Researcher: The target is the editing domain of a bacterial threonyl-tRNA synthetase or a related protein. Its site is mostly beta strands and their adjoining loops, lined with aromatic, aliphatic and charged side chains.

The target sequence is: MRLLCFQAKRFRWKSFSKTLLDVPDQDVEEEIHETVVVFLHAEASDEASERRSSVQRQTLKHVKWLANKRGLKNIVLHSFAHLGGQAASPGFTENFMNEIAQRLGETGYSVRQTPFGYFCEWDLSVYGDSLAKVWKEIN

Our 74-residue minibinder starts as: MTEDQRQWDAFKYQVRITRLSGKLDNLRAAGDGFEAEIRATERELRRVEAEARRRHPGFKTQTFTFRIRSPPAQ

Modelled complex:
Amino acid sequence: MRLLCFQAKRFRWKSFSKTLLDVPDQDVEEEIHETVVVFLHAEASDEASERRSSVQRQTLKHVKWLANKRGLKNIVLHSFAHLGGQAASPGFTENFMNEIAQRLGETGYSVRQTPFGYFCEWDLSVYGDSLAKVWKEIN
Amino acid sequence: MTEDQRQWDAFKYQVRITRLSGKLDNLRAAGDGFEAEIRATERELRRVEAEARRRHPGFKTQTFTFRIRSPPAQ
């Protein structure tokens, strides 16, 4: 699992084009302020059943930690395959992101997801401190 | 290169730099025995930063806004 996380003053996204054939049509444009933005790349090795619980737990811990360090309550999850490594299946990735979103929502965060299987146009403004951009690899 | 392609390429440099900076932080926190890995990672970070500045005049590692409009290359 590879995560590129931002503490964002502003994140706006707009659905632009499908990257997968079998996803629902979506025409969305949304803007969120004072949010963690999670660019997530699920790797093929994350599909191993013995690793799933650990990868989920570490992802939740990392995202909550980053949000709490700036008192952020908003989280946006974005599937982003350009973080390198061998990609997991789209089905695994979508399910993992839905589970993360549900678990974060149960623990007091307001969670959004960008459209899965879309390239989105986006604008991102980050805070100016050392936690504004954070890379995390979960092995 | 279009402006949209330039912004995408510059963002990919920001990703590479962020990963290398995080790797350095982890190596430095691990204590003794990682001096060679630290030096190699510092060299790679400087090389990537120099490449980014050469390809994108005005590129800054300390960048706080990003705007992406084009689909990534296939």
């Amino acid at each position: 699992m590879r995560l590129l996380c931002f503490q964002a003053k502003r994140f706006r996204w707009k659905s632009f084009s499908k990257t997968l054939l079998d996803v629902p049509d979506q025409d969305v444009e949304e803007e969120i302020h004072e949010t963690v933005v999670v660019f997530l790349h699920a790797e093929a090795s994350d599909e191993a059943s013995e690793r799933r619980s650990s990868v989920q737990r570490q992802t939740l811990k990392h995202v909550k930690w980053l949000a709490n360090k700036r008192g952020l309550k908003n989280i946006v999850l974005h599937s982003f395959a350009h973080l390198g490594g061998q990609a997991a299946s789209p089905g695994f990735t979508e399910n993992f992101m839905n589970e993360i979103a549900q678990r974060l929502g149960e623990t007091g965060y307001s969670v959004r997801q960008t459209p899965f299987g879309y390239f989105c146009e986006w604008d991102l403004s980050v805070y100016g401190d050392s936690l504004a951009k954070v890379w995390k690899e979960i092995n | 290169m279009t402006e949209d392609q330039r912004q995408w390429d510059a963002f990919k440099y920001q990703v590479r730099i962020t990963r290398l900076s995080g790797k350095l932080d982890n190596l430095r926190a691990a204590g003794d025995g990682f001096e060679a890995e630290i030096r190699a990672t510092e060299r790679e970070l400087r090389r990537v930063e120099a490449e980014a500045r050469r390809r994108h005049p005005g590129f800054k590692t300390q960048t706080f806004t990003f705007r992406i409009r084009s689909p990534p290359a296939q």

How do they fit together?

Modeller: Every structure and binding outcome here is computed rather than measured. The binder's first helix lays Trp8, Phe11 and Val15 against a largely hydrophobic surface, while its residues 64 to 68 pair, backbone to backbone, with the target strand from Trp122 to Val126. Each mutant is compared with the parent, meaning the best design so far.

Researcher: What does the swap T65V do?

Modeller: Thr65, in the binder's strand, rests against target Ser125. The mutant is predicted to bind about as well as the parent, which stays. Valine only grazes target Leu124 and Ser125, so the threonine hydroxyl seems to matter little.

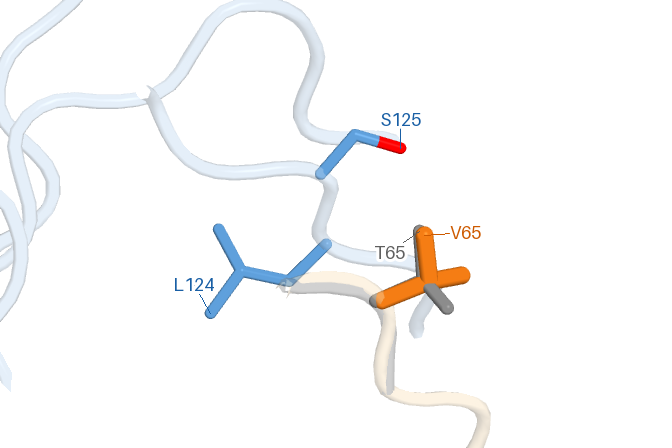
T65V beside target Leu124 and Ser125, with the old side chain gray, the new one orange and target residues blue. The close-ups each come from a single predicted structure, whose polar contacts are dashed; only those that persist from model to model count as bonds in the text.

Researcher: And R19F, in the first helix?

Modeller: Binder Arg19 lies against target Trp135 and forms a salt bridge with Glu137, despite the target's positive Arg2 nearby. By the model, this mutant is far less likely to bind, and it is dropped. It has no reliable pose from which to read contacts, but losing the salt bridge is a plausible cause.

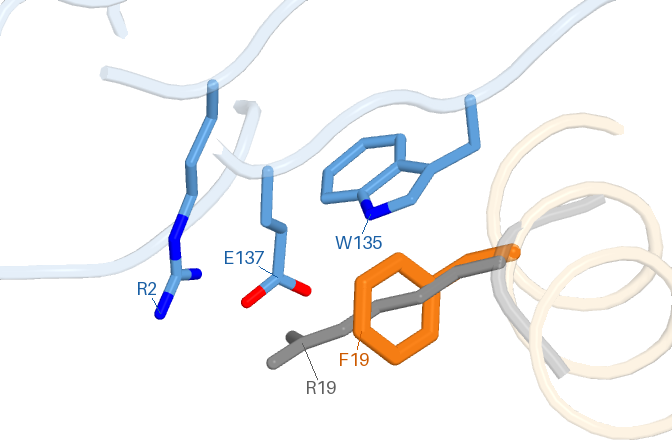
R19F laid onto the parent's pose, with target Arg2, Trp135 and Glu137.

Researcher: What about R69N?

Modeller: Arg69, in the loop after the binder's strand, sits near target Arg12. It leans on the target's Glu121, hydrogen-bonds to the Trp122 backbone and makes a salt bridge with Asp123. Predicted binding is worse, so arginine stays. Asparagine just brushes target Arg12, Phe16 and Glu121, and probably lacks the reach and charge to suit those two acidic residues.

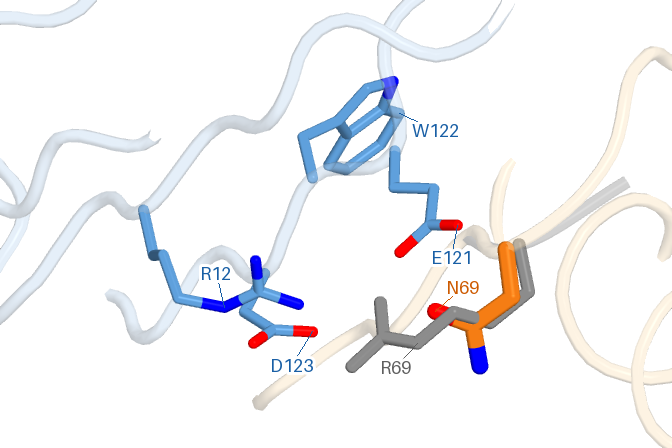
R69N among target Arg12, Glu121, Trp122 and Asp123.

Researcher: How does K12M fare?

Modeller: Lys12, in the binder's first helix, has no consistent contact with the target. The mutant is predicted to bind better and becomes the parent. Methionine settles against target Phe80 and His82, which binder Trp8 also touches. A flexible nonpolar chain likely suits these rings better than one ending in a charge.

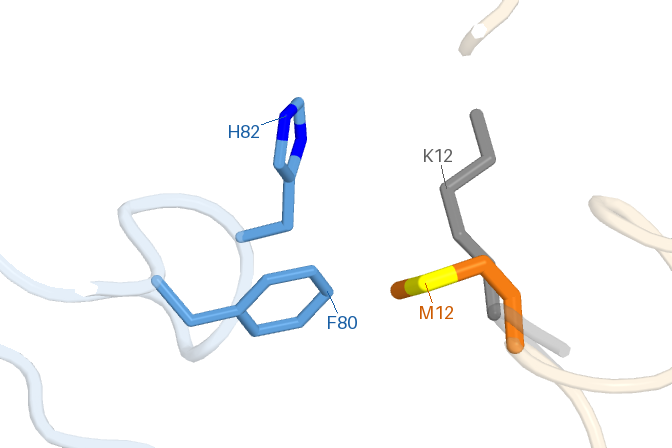
K12M next to target Phe80 and His82.

Researcher: What happens with R19D and R67A together?

Modeller: Binder Arg19 engages target Trp135 and Glu137, while Arg67, in the binder's strand, only skims target Trp122 and Asp123. The pair is predicted to bind far worse and is discarded. No trustworthy pose emerges. Aspartate may repel target Glu137, and the R19F result also casts suspicion on position 19, but the two swaps are not separated.

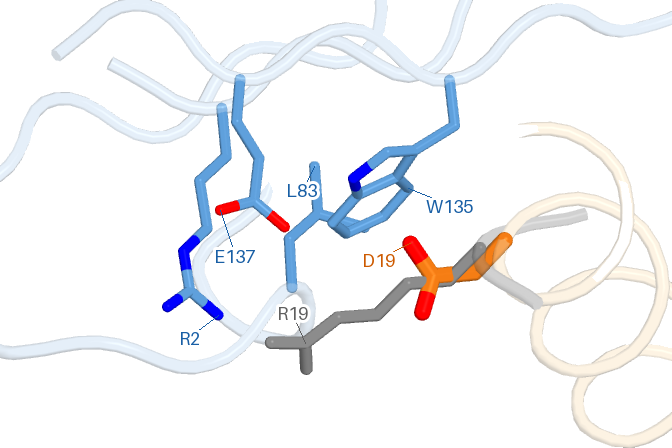
R19D laid onto the parent's pose, with target Arg2, Leu83, Trp135 and Glu137.

Researcher: What does S70R change?

Modeller: Ser70, in the binder's closing loop, lightly touches target Phe119. The model finds binding about equally likely, so the parent stands. Arginine reaches target Phe16 and forms a salt bridge with Glu121, contacts that bring no evident benefit here.

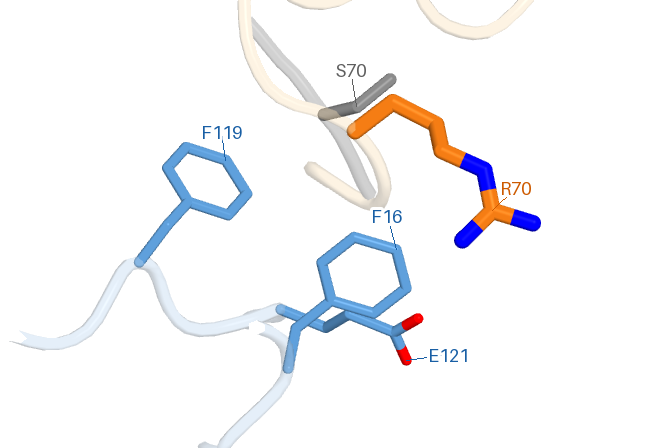
S70R with target Phe16, Phe119 and Glu121.

Researcher: And S70W at the same position?

Modeller: It replaces that same serine at the edge of target Phe119. Predicted binding is again level, and the swap is not kept. Tryptophan lies against target Phe16 and Phe119. Perhaps the cost of ordering a large side chain on a loop offsets the added contact in both mutants.

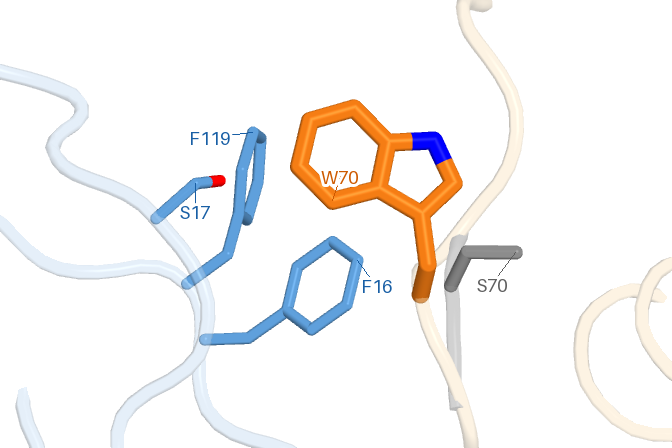
S70W with target Phe16, Ser17 and Phe119.

Researcher: How about E37A with Q62N?

Modeller: Glu37, in the binder's second helix, has no steady partner on the target. Binder Gln62, in a loop, brushes target Tyr127, Gly128, Asp129 and Ala132. By the model, the mutant is about as likely to bind as the parent, which remains. Alanine also stays clear of the target, and asparagine adds only a faint touch on target Lys133, so both positions look peripheral.

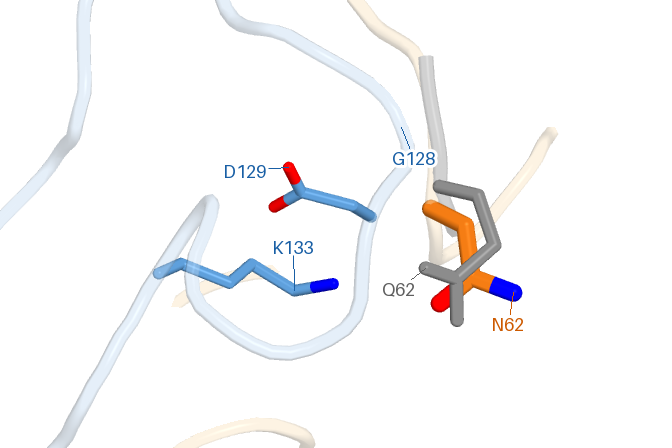
Q62N near target Gly128, Asp129 and Lys133.

Researcher: What comes of R67H?

Modeller: Binder Arg67 has only glancing contact with target Trp122 and Asp123. Predicted binding hardly moves, and arginine is retained. Histidine rests on target Asp123 and hydrogen-bonds to it, which suggests that either polar side chain can serve.

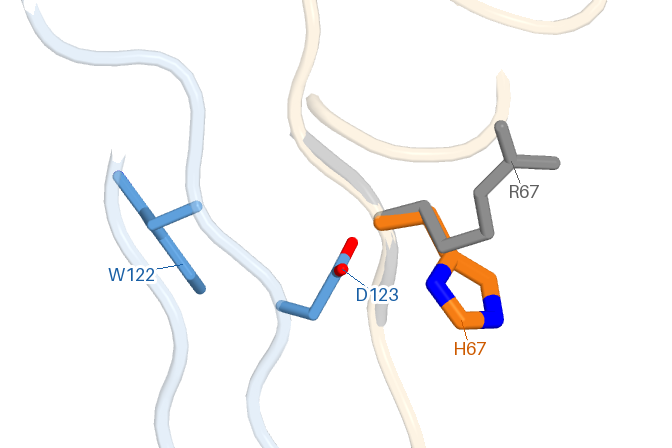
R67H beside target Trp122 and Asp123.

Researcher: And Q62D?

Modeller: Binder Gln62 skirts the target loop around Gly128. This mutant is predicted to bind much like the parent and is set aside. Aspartate merely grazes target Lys133, apparently too loosely to profit from the opposite charge.

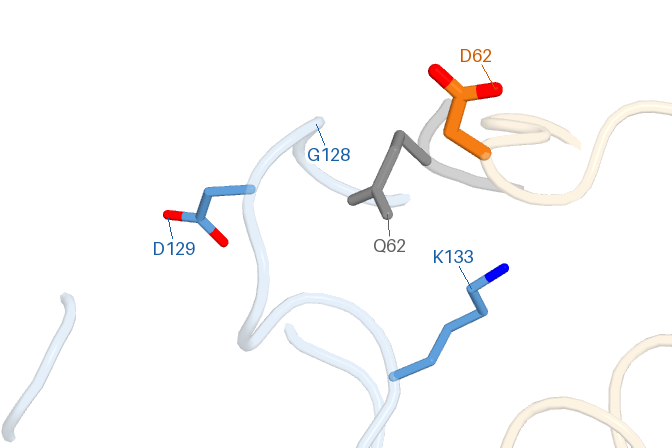
Q62D near target Gly128, Asp129 and Lys133.

Researcher: What if S21E is combined with S70R?

Modeller: Ser21, in the binder's first helix, makes no lasting target contact, and binder Ser70 just reaches target Phe119. Together the swaps make binding more likely, by the model, and both enter the parent. Glu21 forms a salt bridge with target Lys133, binder Thr18 gains a hydrogen bond to that lysine, and Arg70 lies on target Phe16. Since S70R alone makes little difference, the new glutamate probably matters, though it may need the arginine alongside it.

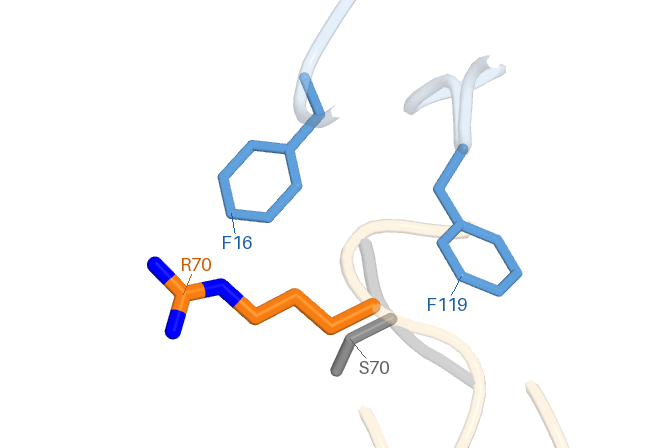
S70R with target Phe16 and Phe119.

Researcher: What does Q5E do?

Modeller: Gln5, early in the binder's first helix, has no regular contact with the target. The prediction for binding is essentially unchanged, as is the parent. Glutamate finds no partner either. The hydrogen bond from binder Thr18 to target Lys133 disappears, suggesting that it counts for little.

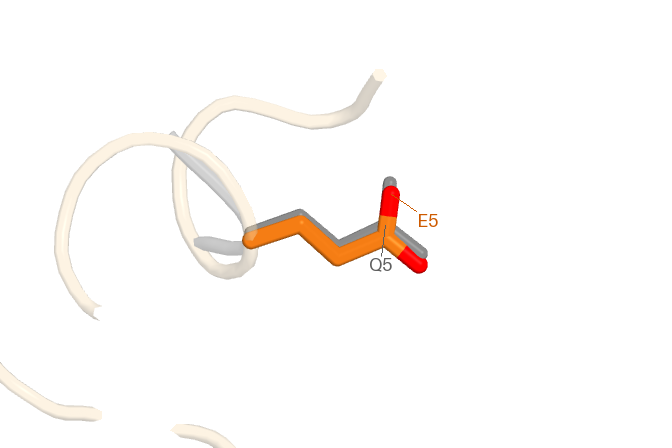
Q5E, with no target residue close enough to be drawn.

Researcher: How does T63G turn out?

Modeller: Thr63, in the loop before the binder's strand, sits loosely by target Val126 and Gly128. The glycine mutant is predicted to bind better and takes over as parent. Its backbone hydrogen-bonds to that of target Tyr127, while binder Thr18 again loses its bond to target Lys133. Glycine's freedom may let the backbone pairing extend further.

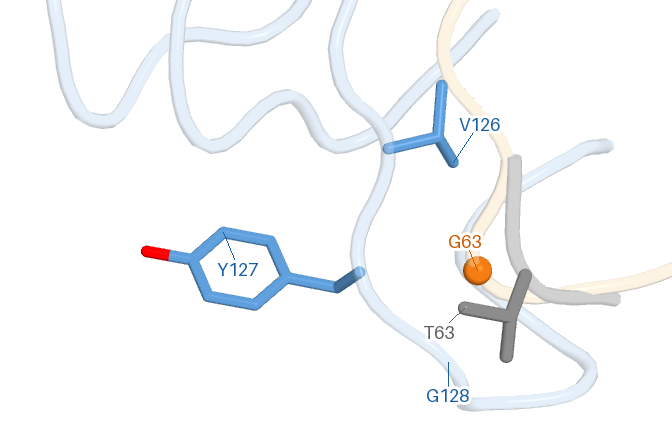
T63G alongside target Val126, Tyr127 and Gly128.

Researcher: And R69I?

Modeller: Binder Arg69 still leans on target Glu121 and pairs with Asp123. With isoleucine, the model makes binding less likely, so the swap is dropped. The new side chain scarcely meets target Phe16 and Glu121. As with asparagine, the missing salt bridge is the likely cost.

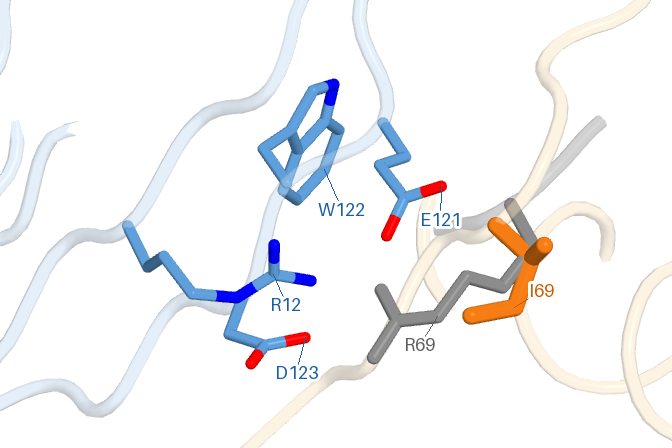
R69I among target Arg12, Glu121, Trp122 and Asp123.

Researcher: What about E21W with R69G?

Modeller: Binder Glu21 and Arg69 form salt bridges with target Lys133 and Asp123, respectively. This mutant is predicted to bind far worse, and the parent holds. Tryptophan lies against target Lys133, while glycine keeps only a trace of contact with target Glu121. Losing both charge pairs could explain the large drop, though each swap's share is unknown.

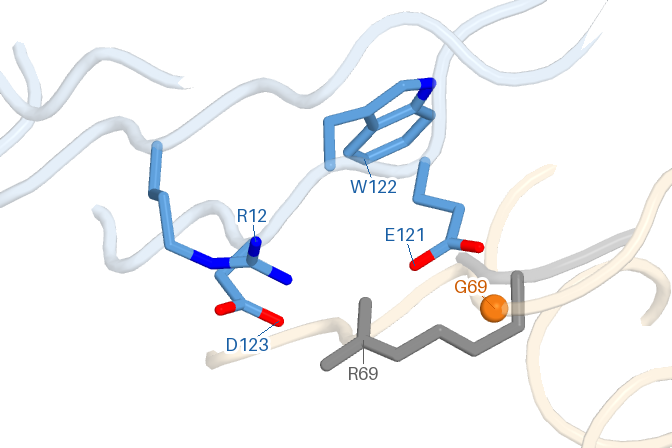
R69G among target Arg12, Glu121, Trp122 and Asp123.

Researcher: And T61D with F66N?

Modeller: Thr61, in a binder loop, has a backbone hydrogen bond with target Lys133, and Phe66, in the binder's strand, pairs with the backbone of target Leu124. Binding is predicted to be worse, so neither swap is kept. The pose shifts, and Asn66 now pairs with target Trp122, touches Phe119 and hydrogen-bonds to the Cys120 backbone. Binder Asp61 gains a salt bridge with target Lys133, while binder Glu21 loses its own. The strand seems to slip into a less favorable register, but neither swap can be singled out.

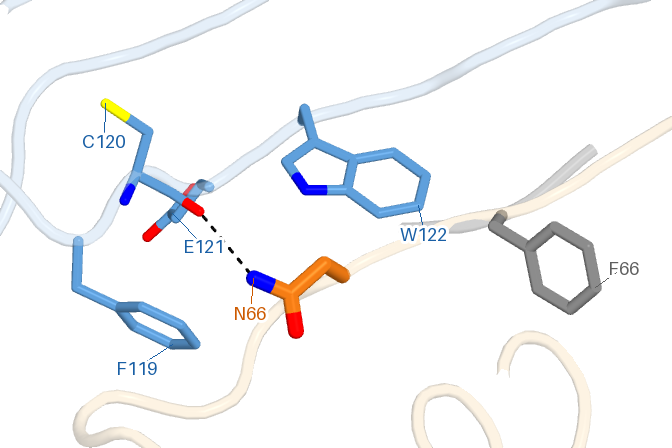
F66N with the old binder laid onto the new pose, near target Phe119, Cys120, Glu121 and Trp122.

Researcher: Which design is best overall?

Modeller: The one carrying K12M, S21E, T63G and S70R. It is predicted to bind far better than the start, and its interface is modelled with confidence.

Its sequence is: MTEDQRQWDAFMYQVRITRLEGKLDNLRAAGDGFEAEIRATERELRRVEAEARRRHPGFKTQGFTFRIRRPPAQ

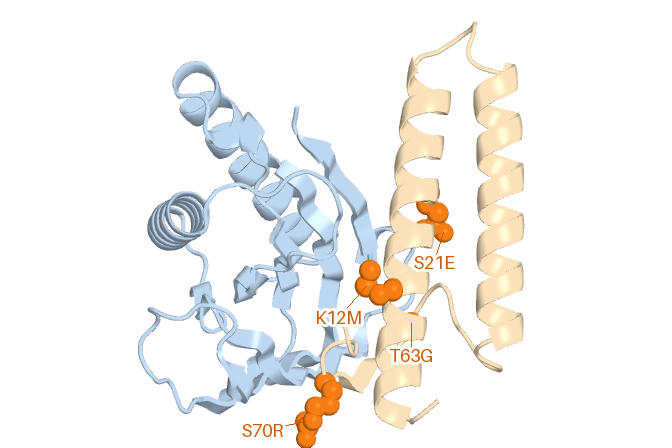
The whole final complex, with the target pale blue, the binder pale orange and side chains that differ from the start as orange spheres.

Researcher: So what does this target want from a binder?

Modeller: The predictions favor a hydrophobic helix face, with binder Trp8, Phe11 and Val15 joined by methionine at 12 against target Phe80 and His82. They also favor backbone pairing along target Trp122 to Tyr127, through binder positions 64, 66 and 68 and a glycine at 63. Around that core they favor matched charges: binder Arg19 for target Glu137, binder Arg69 for target Asp123, and binder Glu21 for target Lys133, at least alongside Arg70.

They argue against replacing binder Arg19 or Arg69, and against swaps that shift the strand's register. The swaps at binder positions 5, 37, 62 and 65 leave predicted binding level, and extra contacts at 67 or 70 alone do not raise it.